The target is an AbiTii domain-containing protein from Acinetobacter: MSLLQEIQNDVTNSNVSVSNLLRKCKILAYKLGNEDFKTWVEYELNGYPKDKKFLPNYRILKNVYSKGHFSGSFGSGLQNADVPTFNLPKELQENLTTANFFSPIATLENLTTTTASTLSQEWGATVLALHGNNMYEGYVCMQAWKVIPTSFVIGIVDTIKTKILNFVLEIEMIDKNAGDVAINSNPIPQDKINQIFNINITGNVQNLASGNNQSTIDQKVFSDDISQTL

The starting binder is a nanobody (VHH): QVQLQESGGGLVQAGGSLRLSCAASGRTSSIYEMGWFRQAPGTEREFVAAIWRSDGSTYYADSVKGRFTISIDKAKNTVYLQMNSLKPEDTAVYYCAAKAYLSEEFSTYYWGQGTQVTVSS

Modelled complex:
Amino acid sequence: MSLLQEIQNDVTNSNVSVSNLLRKCKILAYKLGNEDFKTWVEYELNGYPKDKKFLPNYRILKNVYSKGHFSGSFGSGLQNADVPTFNLPKELQENLTTANFFSPIATLENLTTTTASTLSQEWGATVLALHGNNMYEGYVCMQAWKVIPTSFVIGIVDTIKTKILNFVLEIEMIDKNAGDVAINSNPIPQDKINQIFNINITGNVQNLASGNNQSTIDQKVFSDDISQTL
Amino acid sequence: QVQLQESGGGLVQAGGSLRLSCAASGRTSSIYEMGWFRQAPGTEREFVAAIWRSDGSTYYADSVKGRFTISIDKAKNTVYLQMNSLKPEDTAVYYCAAKAYLSEEFSTYYWGQGTQVTVSS
Repeated sequence: MSLLQEIQNDVTNSNVSVSNLLRKCKILAYKLGNEDFKTWVEYELNGYPKDKKFLPNYRILKNVYSKGHFSGSFGSGLQNADVPTFNLPKELQENLTTANFFSPIATLENLTTTTASTLSQEWGATVLALHGNNMYEGYVCMQAWKVIPTSFVIGIVDTIKTKILNFVLEIEMIDKNAGDVAINSNPIPQDKINQIFNINITGNVQNLASGNNQSTIDQKVFSDDISQTL
Repeated sequence: QVQLQESGGGLVQAGGSLRLSCAASGRTSSIYEMGWFRQAPGTEREFVAAIWRSDGSTYYADSVKGRFTISIDKAKNTVYLQMNSLKPEDTAVYYCAAKAYLSEEFSTYYWGQGTQVTVSS
């Protein structure tokens, strides 16, 4: 069985971890001699640099909202309340309404084993110290966390599998033995591999299949669970 | 995973007392906050009380402050809710909740199955 066929079989096999799938993609990347594909596989396996500019769009969740615990005068409090962000500096608003997923894919795949419909990401203590006083009049925000649908993380994993499958099918259409050559044999012209990589790995699939609107749809579906925790 | 087992619910006269218990099992070292929520029929689930595992800091809903006391036995991974001066409006299903880390950056709530508290006038 060729390496290209093994990768195709592994994508459809629920018993194969995405990490193991990506390790076979690493072998393929070296046999193709393609630097962009090598870099993408390395970042997915080991995590992305902590700069949003390196993240692919499928690892960025927008329109995230937060819940928090507030303390007021005379022992008053708001618990598990919505955290308003519209009064904060605009750069901070963007950071607090976006979730960026830099972690290795193995870490993200492990998050998908929970039965909970949402995940929480705590705000930094410094942000609360500097900005926690202006959210509700007379209250101090003592704790806040982003609310993240578990389905978004599942969507990251599924998106990576689909991108790998599409890439490998396009490579197979050109040279079915491209994965079974010596390392650095360069069986396909690099301009062609770059084209396939840019379309299938870095390009956004039309939203009707996946992409940014998928994350928006998933977030809407699961936001009702969050409102029940008042 | 974390599993939560509640006990101590029941029927009580107004002005009476009950003590709820919730034992956590499984990956209990990842738990950083435990607490109680309640839901009466036809209403939304509401926060009751919570306790931070590390320093014992407590939080209460205004409606129960002064009447309810949350405490934790860290060695047994068990949280207690002492409910005094009970009123008919305290009638609800009480749910134990635990907030636990899944990774360095992400956490989730775990929930018990609930225990009924009924306060008769």

The site spans target strands carrying His69, Gln79, Ser120, Glu122 and Gln143, a helix carrying Asn110 and Leu111, nearby loops, and the tail ending in Leu230. Numbering is sequential along each chain and follows no antibody scheme. Every structure here is predicted, and every verdict on binding is computed from the modelled interface rather than measured. Each design alters the best binder so far, called the template.

What happens when tryptophan 52 is changed to histidine in the binder's CDR2?

The substitution is predicted to improve binding greatly, and this design becomes the template. With Trp52 the nanobody cannot be placed reliably on the target, whereas His52 hydrogen-bonds to target Gln143. A smaller, more polar ring may suit the glutamine's amide better.

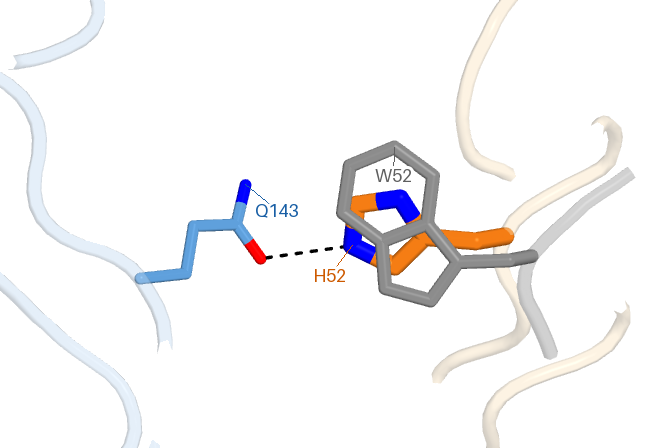
Tryptophan 52 to histidine is shown beside target Gln143, with the old side chain gray, the new one orange and the target blue. Each close-up shows one of several predicted models, with close polar atoms joined by dashes; some don't hold up in repeat predictions, and the text doesn't count them.

How does alanine 97 to leucine, at the start of CDR3, affect this template?

It is predicted to be damaging, so Ala97 stays. Neither residue touches the target steadily, which suggests an indirect effect of the added bulk. Binder Tyr109 gains contact with target Ala116, but binder Tyr32, Glu33 and Phe47 lose interactions with target Glu122, Gln143 and His69, respectively.

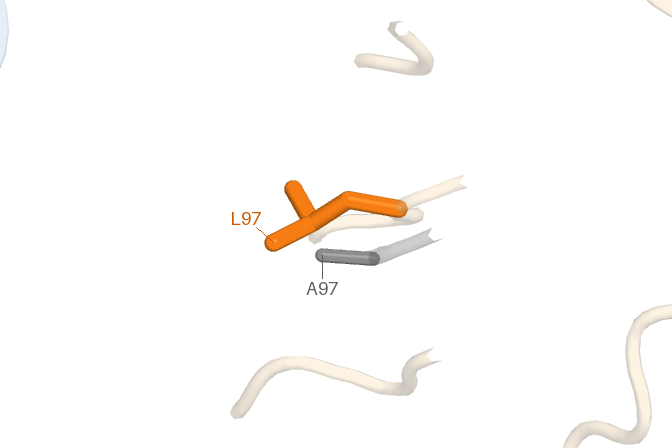
Alanine 97 to leucine is shown with no target residue near enough to draw.

What follows from combining tyrosine 59 to leucine in CDR2 with leucine 102 to isoleucine and tyrosine 109 to asparagine in CDR3?

The combination is predicted to be advantageous, and all three are carried forward. Leu59 retains contact with target His69 but not Gln79, and Ile102 still rests on target Leu111. Tyr109 only grazes target Thr114 and Ala116, while Asn109 lies against target Thr229. Binder Glu33, Ala97 and Lys99 now meet target Leu230, although binder Phe47 and Thr108 shed contacts. A better fit around the tail may explain the gain, but no single substitution can be credited from this design.

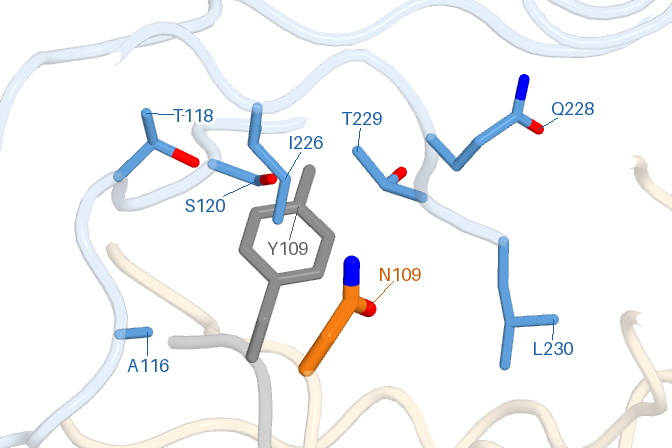
Tyrosine 109 to asparagine appears with target Ala116, Thr118, Ser120 and Gln228 to Leu230.

What does histidine 52 to tyrosine do in CDR2?

This is predicted to impair binding, and His52 remains. Tyrosine preserves the hydrogen bond to target Gln143 and adds packing there, so the local contacts do not explain the result. The cost may lie farther away, where binder Asn109 loses target Thr229.

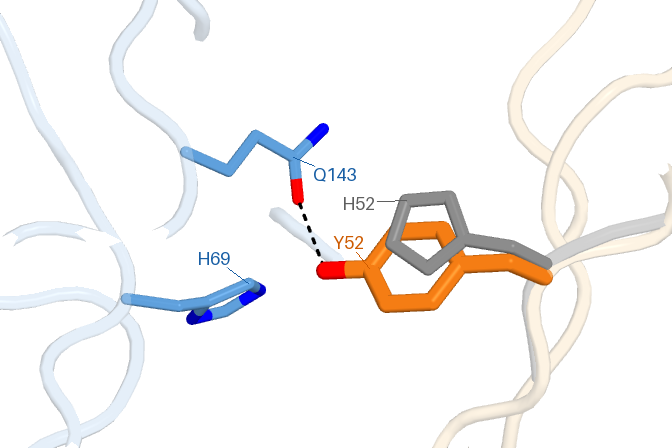
Histidine 52 to tyrosine is drawn near target His69 and Gln143.

How does the template respond to reverting asparagine 109 to tyrosine alone?

The reversal is predicted to be severely damaging, so Asn109 is kept. Packing against target Thr229 gives way to glancing contact with target Ala116 and Trp145, and binder Glu33, Phe37 and Ala97 all lose target Leu230. The large ring seems to disturb how the tail is seated.

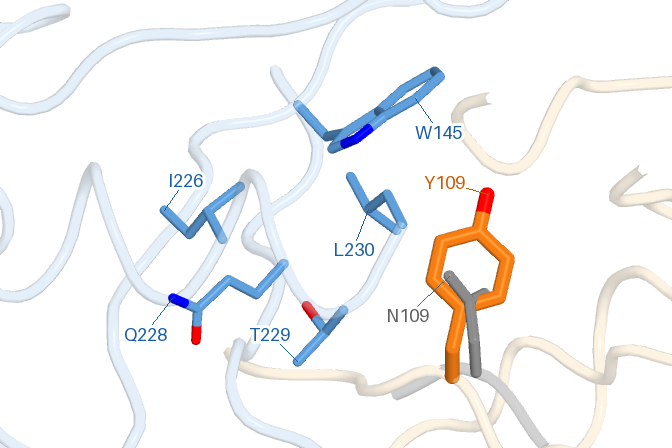
Asparagine 109 to tyrosine is shown with target Trp145, Ile226 and Gln228 to Leu230.

What if glutamate 33 to glycine in CDR1 is joined by histidine 52 to tryptophan and alanine 97 to leucine?

Together they are predicted to impair binding greatly, and none is adopted. The hydrogen bonds from binder Glu33 and His52 to target Gln143 both disappear, and Gly33 only skims target Leu230. Trp52 leans on target Gln143 and Leu230, Leu97 keeps contact with that leucine, and binder Asp62 gains target Ser76. Lost polar bonds or added bulk could be responsible, but this design cannot separate them.

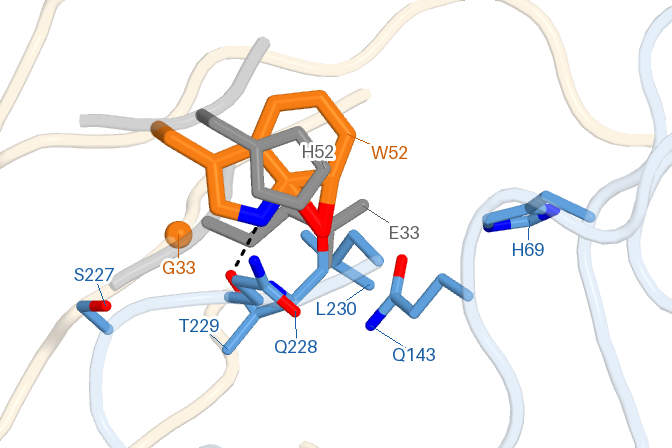
Histidine 52 to tryptophan and glutamate 33 to glycine appear with target His69, Gln143 and Ser227 to Leu230.

What is the effect of threonine 108 to asparagine in CDR3?

It is predicted to be highly damaging, and the template is unchanged. Thr108 only brushes target Thr114, Ala116, Thr118 and Leu119, yet with Asn108 no dependable binding arrangement emerges. Such light contacts hardly explain the loss, though threonine's branched side chain may help shape the loop.

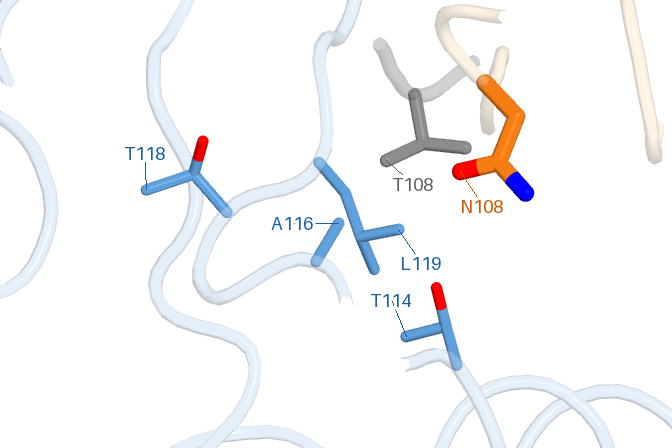
Threonine 108 to asparagine is drawn among target Thr114, Ala116, Thr118 and Leu119.

How does glutamate 33 to glycine fare on its own?

Alone, it is predicted to improve binding, and Gly33 enters the template. The position gives up its hydrogen bond to target Gln143 and most of its contact with target Leu230, while binder Lys99 gains a hydrogen bond to target Ser120. Removing the side chain may relieve crowding or charge repulsion near the tail's end. The earlier triple substitution therefore probably suffers from Trp52, Leu97 or the combination.

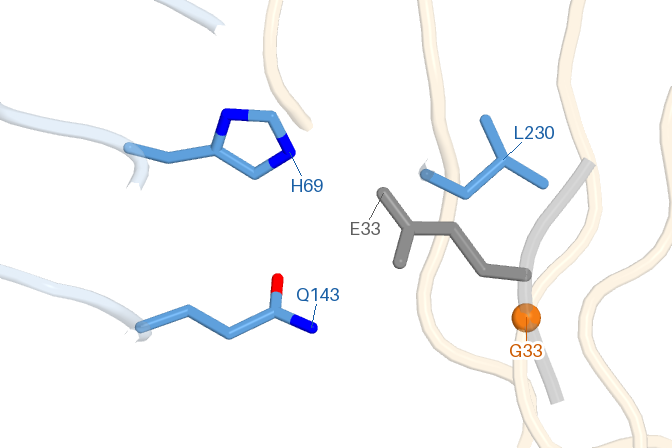
Glutamate 33 to glycine is shown near target His69, Gln143 and Leu230.

With Gly33 in place, what does asparagine 109 to tyrosine do?

The substitution is again predicted to be damaging, and Asn109 stays. Tyrosine trades target Thr229 for hydrogen bonds to target Ser120 and Gln228 and packing along Ser227, Gln228 and Leu230. Other contacts form too, but binder Phe37, Phe47 and Asp62 lose their respective links to target Gln228, Gln79 and Gly77. A well-connected side chain can apparently shift the wider interface unfavorably.

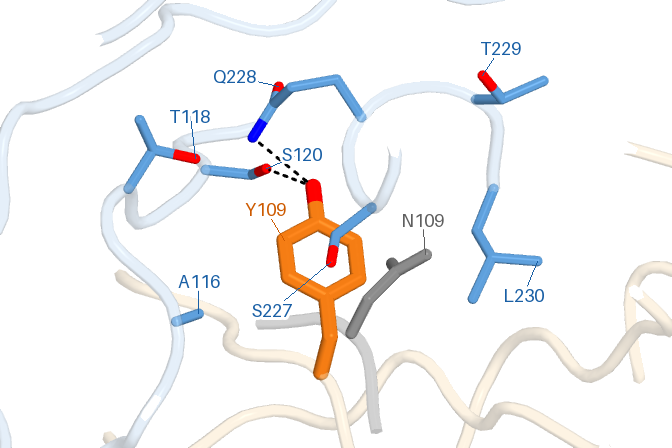
Asparagine 109 to tyrosine appears with target Ala116, Thr118, Ser120 and Ser227 to Leu230.

What comes of returning leucine 59 to tyrosine in CDR2?

Doing so is predicted to impair binding, so Leu59 is retained. Leucine sits against target His69, whereas tyrosine finds no lasting partner. Binder Ile102 and Thr108 gain contacts with target Leu119 and Thr118, but binder Lys99 loses its bond to target Ser120. The smaller aliphatic side chain may fit this spot better.

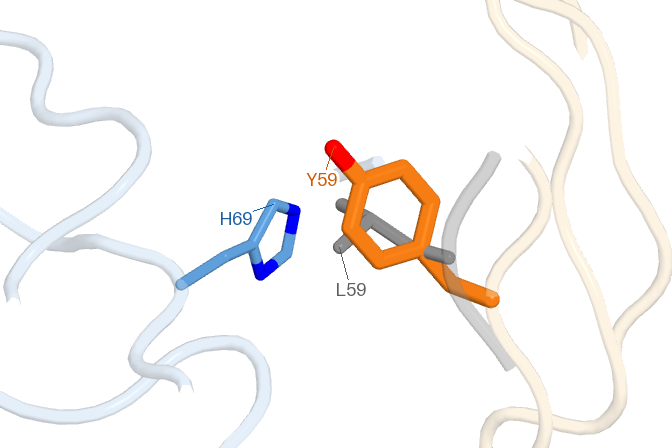
Leucine 59 to tyrosine is drawn beside target His69.

How does a design with leucine 59 to phenylalanine, glutamate 105 to aspartate and asparagine 109 to leucine compare?

This set is predicted to be damaging and is left behind. Phe59 still meets target His69, but in CDR3 the shorter Asp105 loses the salt bridge to target Lys50, and Leu109 contacts target Leu230 instead of Thr229. Binder Asp62 and Ala97 also lose their links to target Gly77 and Leu230. Any of the three substitutions could contribute.

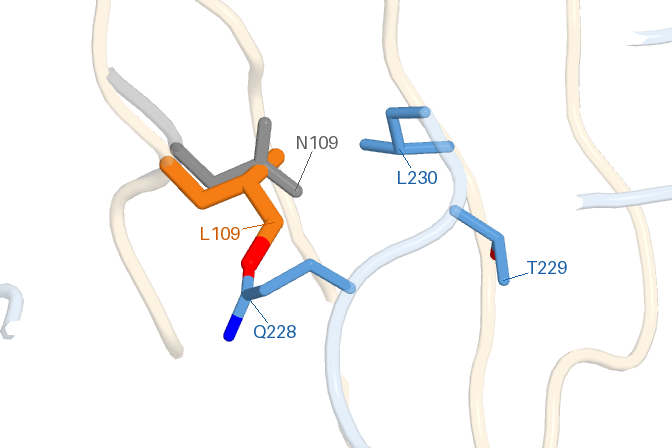
Asparagine 109 to leucine is shown with target Gln228, Thr229 and Leu230.

What happens with glycine 35 to asparagine in CDR1?

It is predicted to impair binding severely, and Gly35 remains. Glycine lies just within reach of target Leu230. Asparagine makes no stable target contact, and binder Phe37 loses target Gln228, Thr229 and Leu230. The lack of a side chain here probably leaves room for the tail.

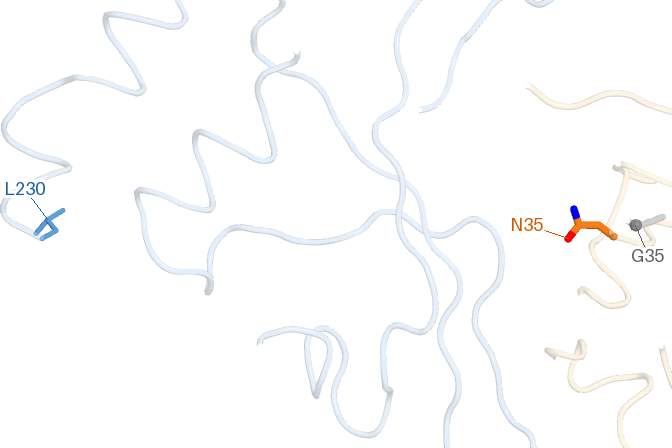
Glycine 35 to asparagine appears next to target Leu230.

How does alanine 97 to tyrosine turn out in CDR3?

Tyrosine is predicted to be strongly damaging, so the template keeps Ala97. Alanine's methyl group touches target Leu230, while the ring finds no consistent contact. Binder Thr108 gains a bond to the backbone of target Thr118, but binder Phe37 loses target Gln228, and binder Lys99 loses target Ser120 and Leu230. The ring plausibly takes space the tail needs.

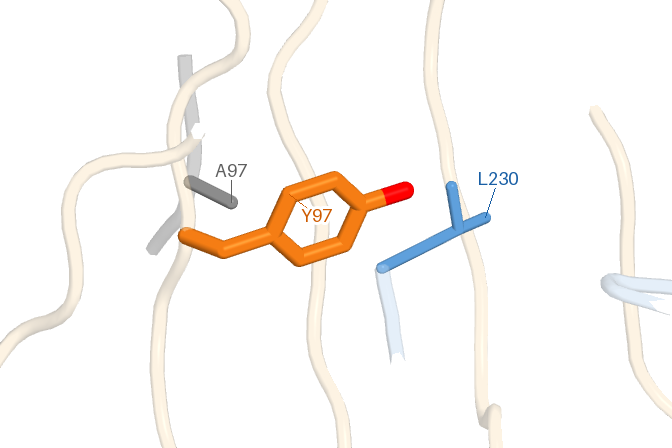
Alanine 97 to tyrosine is drawn with target Leu230.

What is the result of glutamate 105 to threonine in CDR3?

The change is predicted to impair binding, and Glu105 stays. The salt bridge to target Lys50 is replaced by faint contact with target Ser120 and Gln121. Since aspartate also misses the lysine, both reach and negative charge seem to matter.

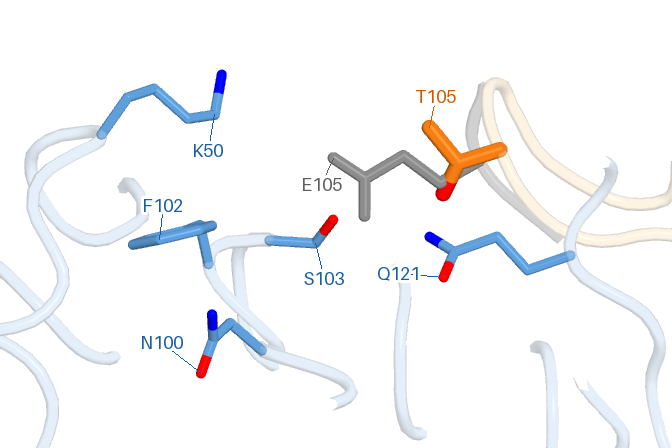
Glutamate 105 to threonine is shown with target Lys50, Asn100, Phe102, Ser103 and Gln121.

What do alanine 98 to phenylalanine, lysine 99 to phenylalanine and threonine 108 to tryptophan do together in CDR3?

They are predicted to be very damaging, and none is kept. The nanobody can no longer be positioned with confidence. In the template, Ala98 and Thr108 touch the target only lightly, but Lys99 bonds to target Ser120, forms a salt bridge with Glu122 and lies against Leu230. Phenylalanine cannot supply those polar interactions, though crowding by any of the new rings may also matter.

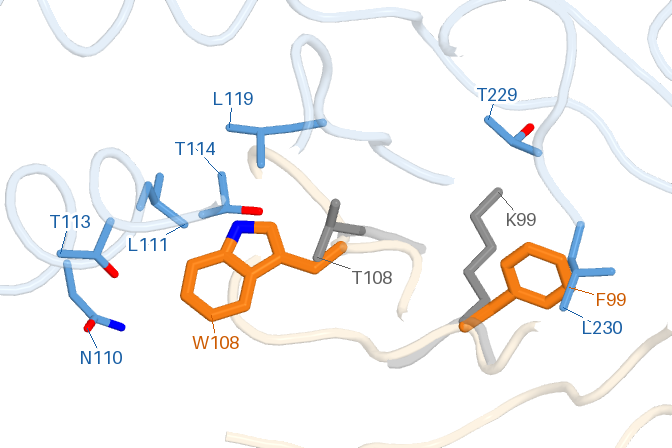
Lysine 99 to phenylalanine and threonine 108 to tryptophan are laid onto the template's pose, near target Asn110, Leu111, Thr114, Leu119, Thr229 and Leu230.

What follows from reverting isoleucine 102 to leucine in CDR3?

Leucine is predicted to be advantageous and joins the template. It keeps contact with target Leu111, adds target Thr114, and hydrogen-bonds through its own backbone to target Asn110. Binder Thr108 gains a bond to target Thr114, although binder His52 loses its bond to target Gln143. Moving the side chain's branch away from the backbone may let the loop settle against the helix.

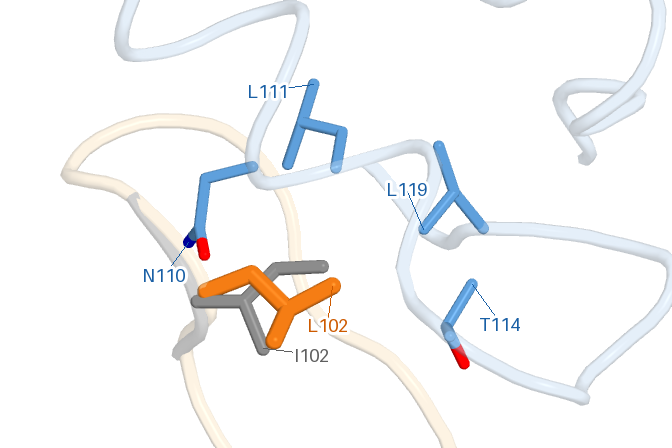
Isoleucine 102 to leucine appears with target Asn110, Leu111, Thr114 and Leu119.

How does this template take alanine 97 to leucine?

The substitution is predicted to impair binding greatly, so Ala97 is retained. Alanine rests against target Leu230, whereas leucine leaves the complex without a reliable arrangement. As with tyrosine at this position, excess bulk is the likely cause.

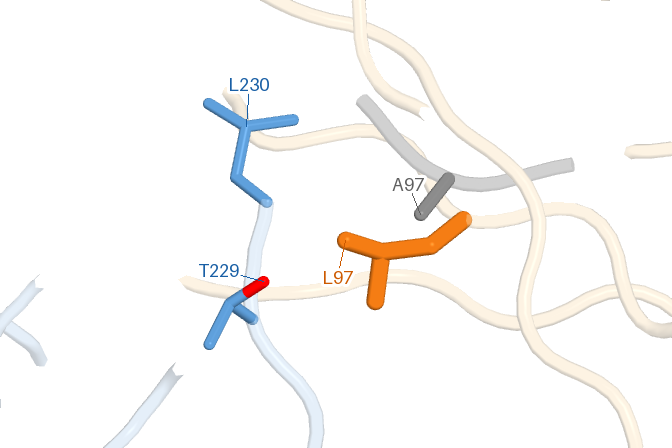
Alanine 97 to leucine is drawn beside target Thr229 and Leu230.

The best design overall carries Gly33, His52, Leu59 and Asn109, with position 102 back at its original leucine. Its interface is modelled with confidence, and it is predicted to bind far better than the starting nanobody.

Its sequence is: QVQLQESGGGLVQAGGSLRLSCAASGRTSSIYGMGWFRQAPGTEREFVAAIHRSDGSTLYADSVKGRFTISIDKAKNTVYLQMNSLKPEDTAVYYCAAKAYLSEEFSTNYWGQGTQVTVSS

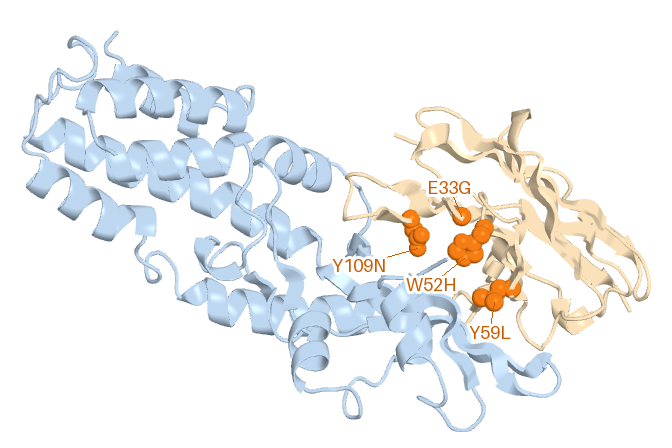
The whole final complex shows the target in pale blue and the binder in pale orange, with side chains that differ from the start as orange spheres.

The predictions favor a binder that makes room for the target's tail, from Gln228 to Leu230. Binder Phe37, Ala97, Lys99 and the compact, polar Asn109 hold it, while glycines at 33 and 35 appear to leave it space.

Along the target's strands, the favored binder uses positively charged Lys99 at target Ser120 and Glu122, supported by its own Tyr32 and the backbone of Ser107. It also places aliphatic Leu59 against target His69. Histidine is preferred at binder position 52, even though its hydrogen bond does not persist. Long, acidic Glu105 reaches target Lys50, and Leu102 and Thr108 engage the stretch from target Asn110 to Thr114. Binder Phe106 lies among target Phe101, Leu111, Gln121 and Ile148, and framework residues meet target Gly75 to Gln79, though no substitution tests these positions.

The predictions disfavor bulk at binder positions 35 and 97, larger rings at 52, tyrosine at 59 or 109, a shorter side chain at 105, asparagine at 108, and aromatic residues at 98, 99 and 108 together. Extra local contacts are not expected to help when they unsettle the rest of the interface.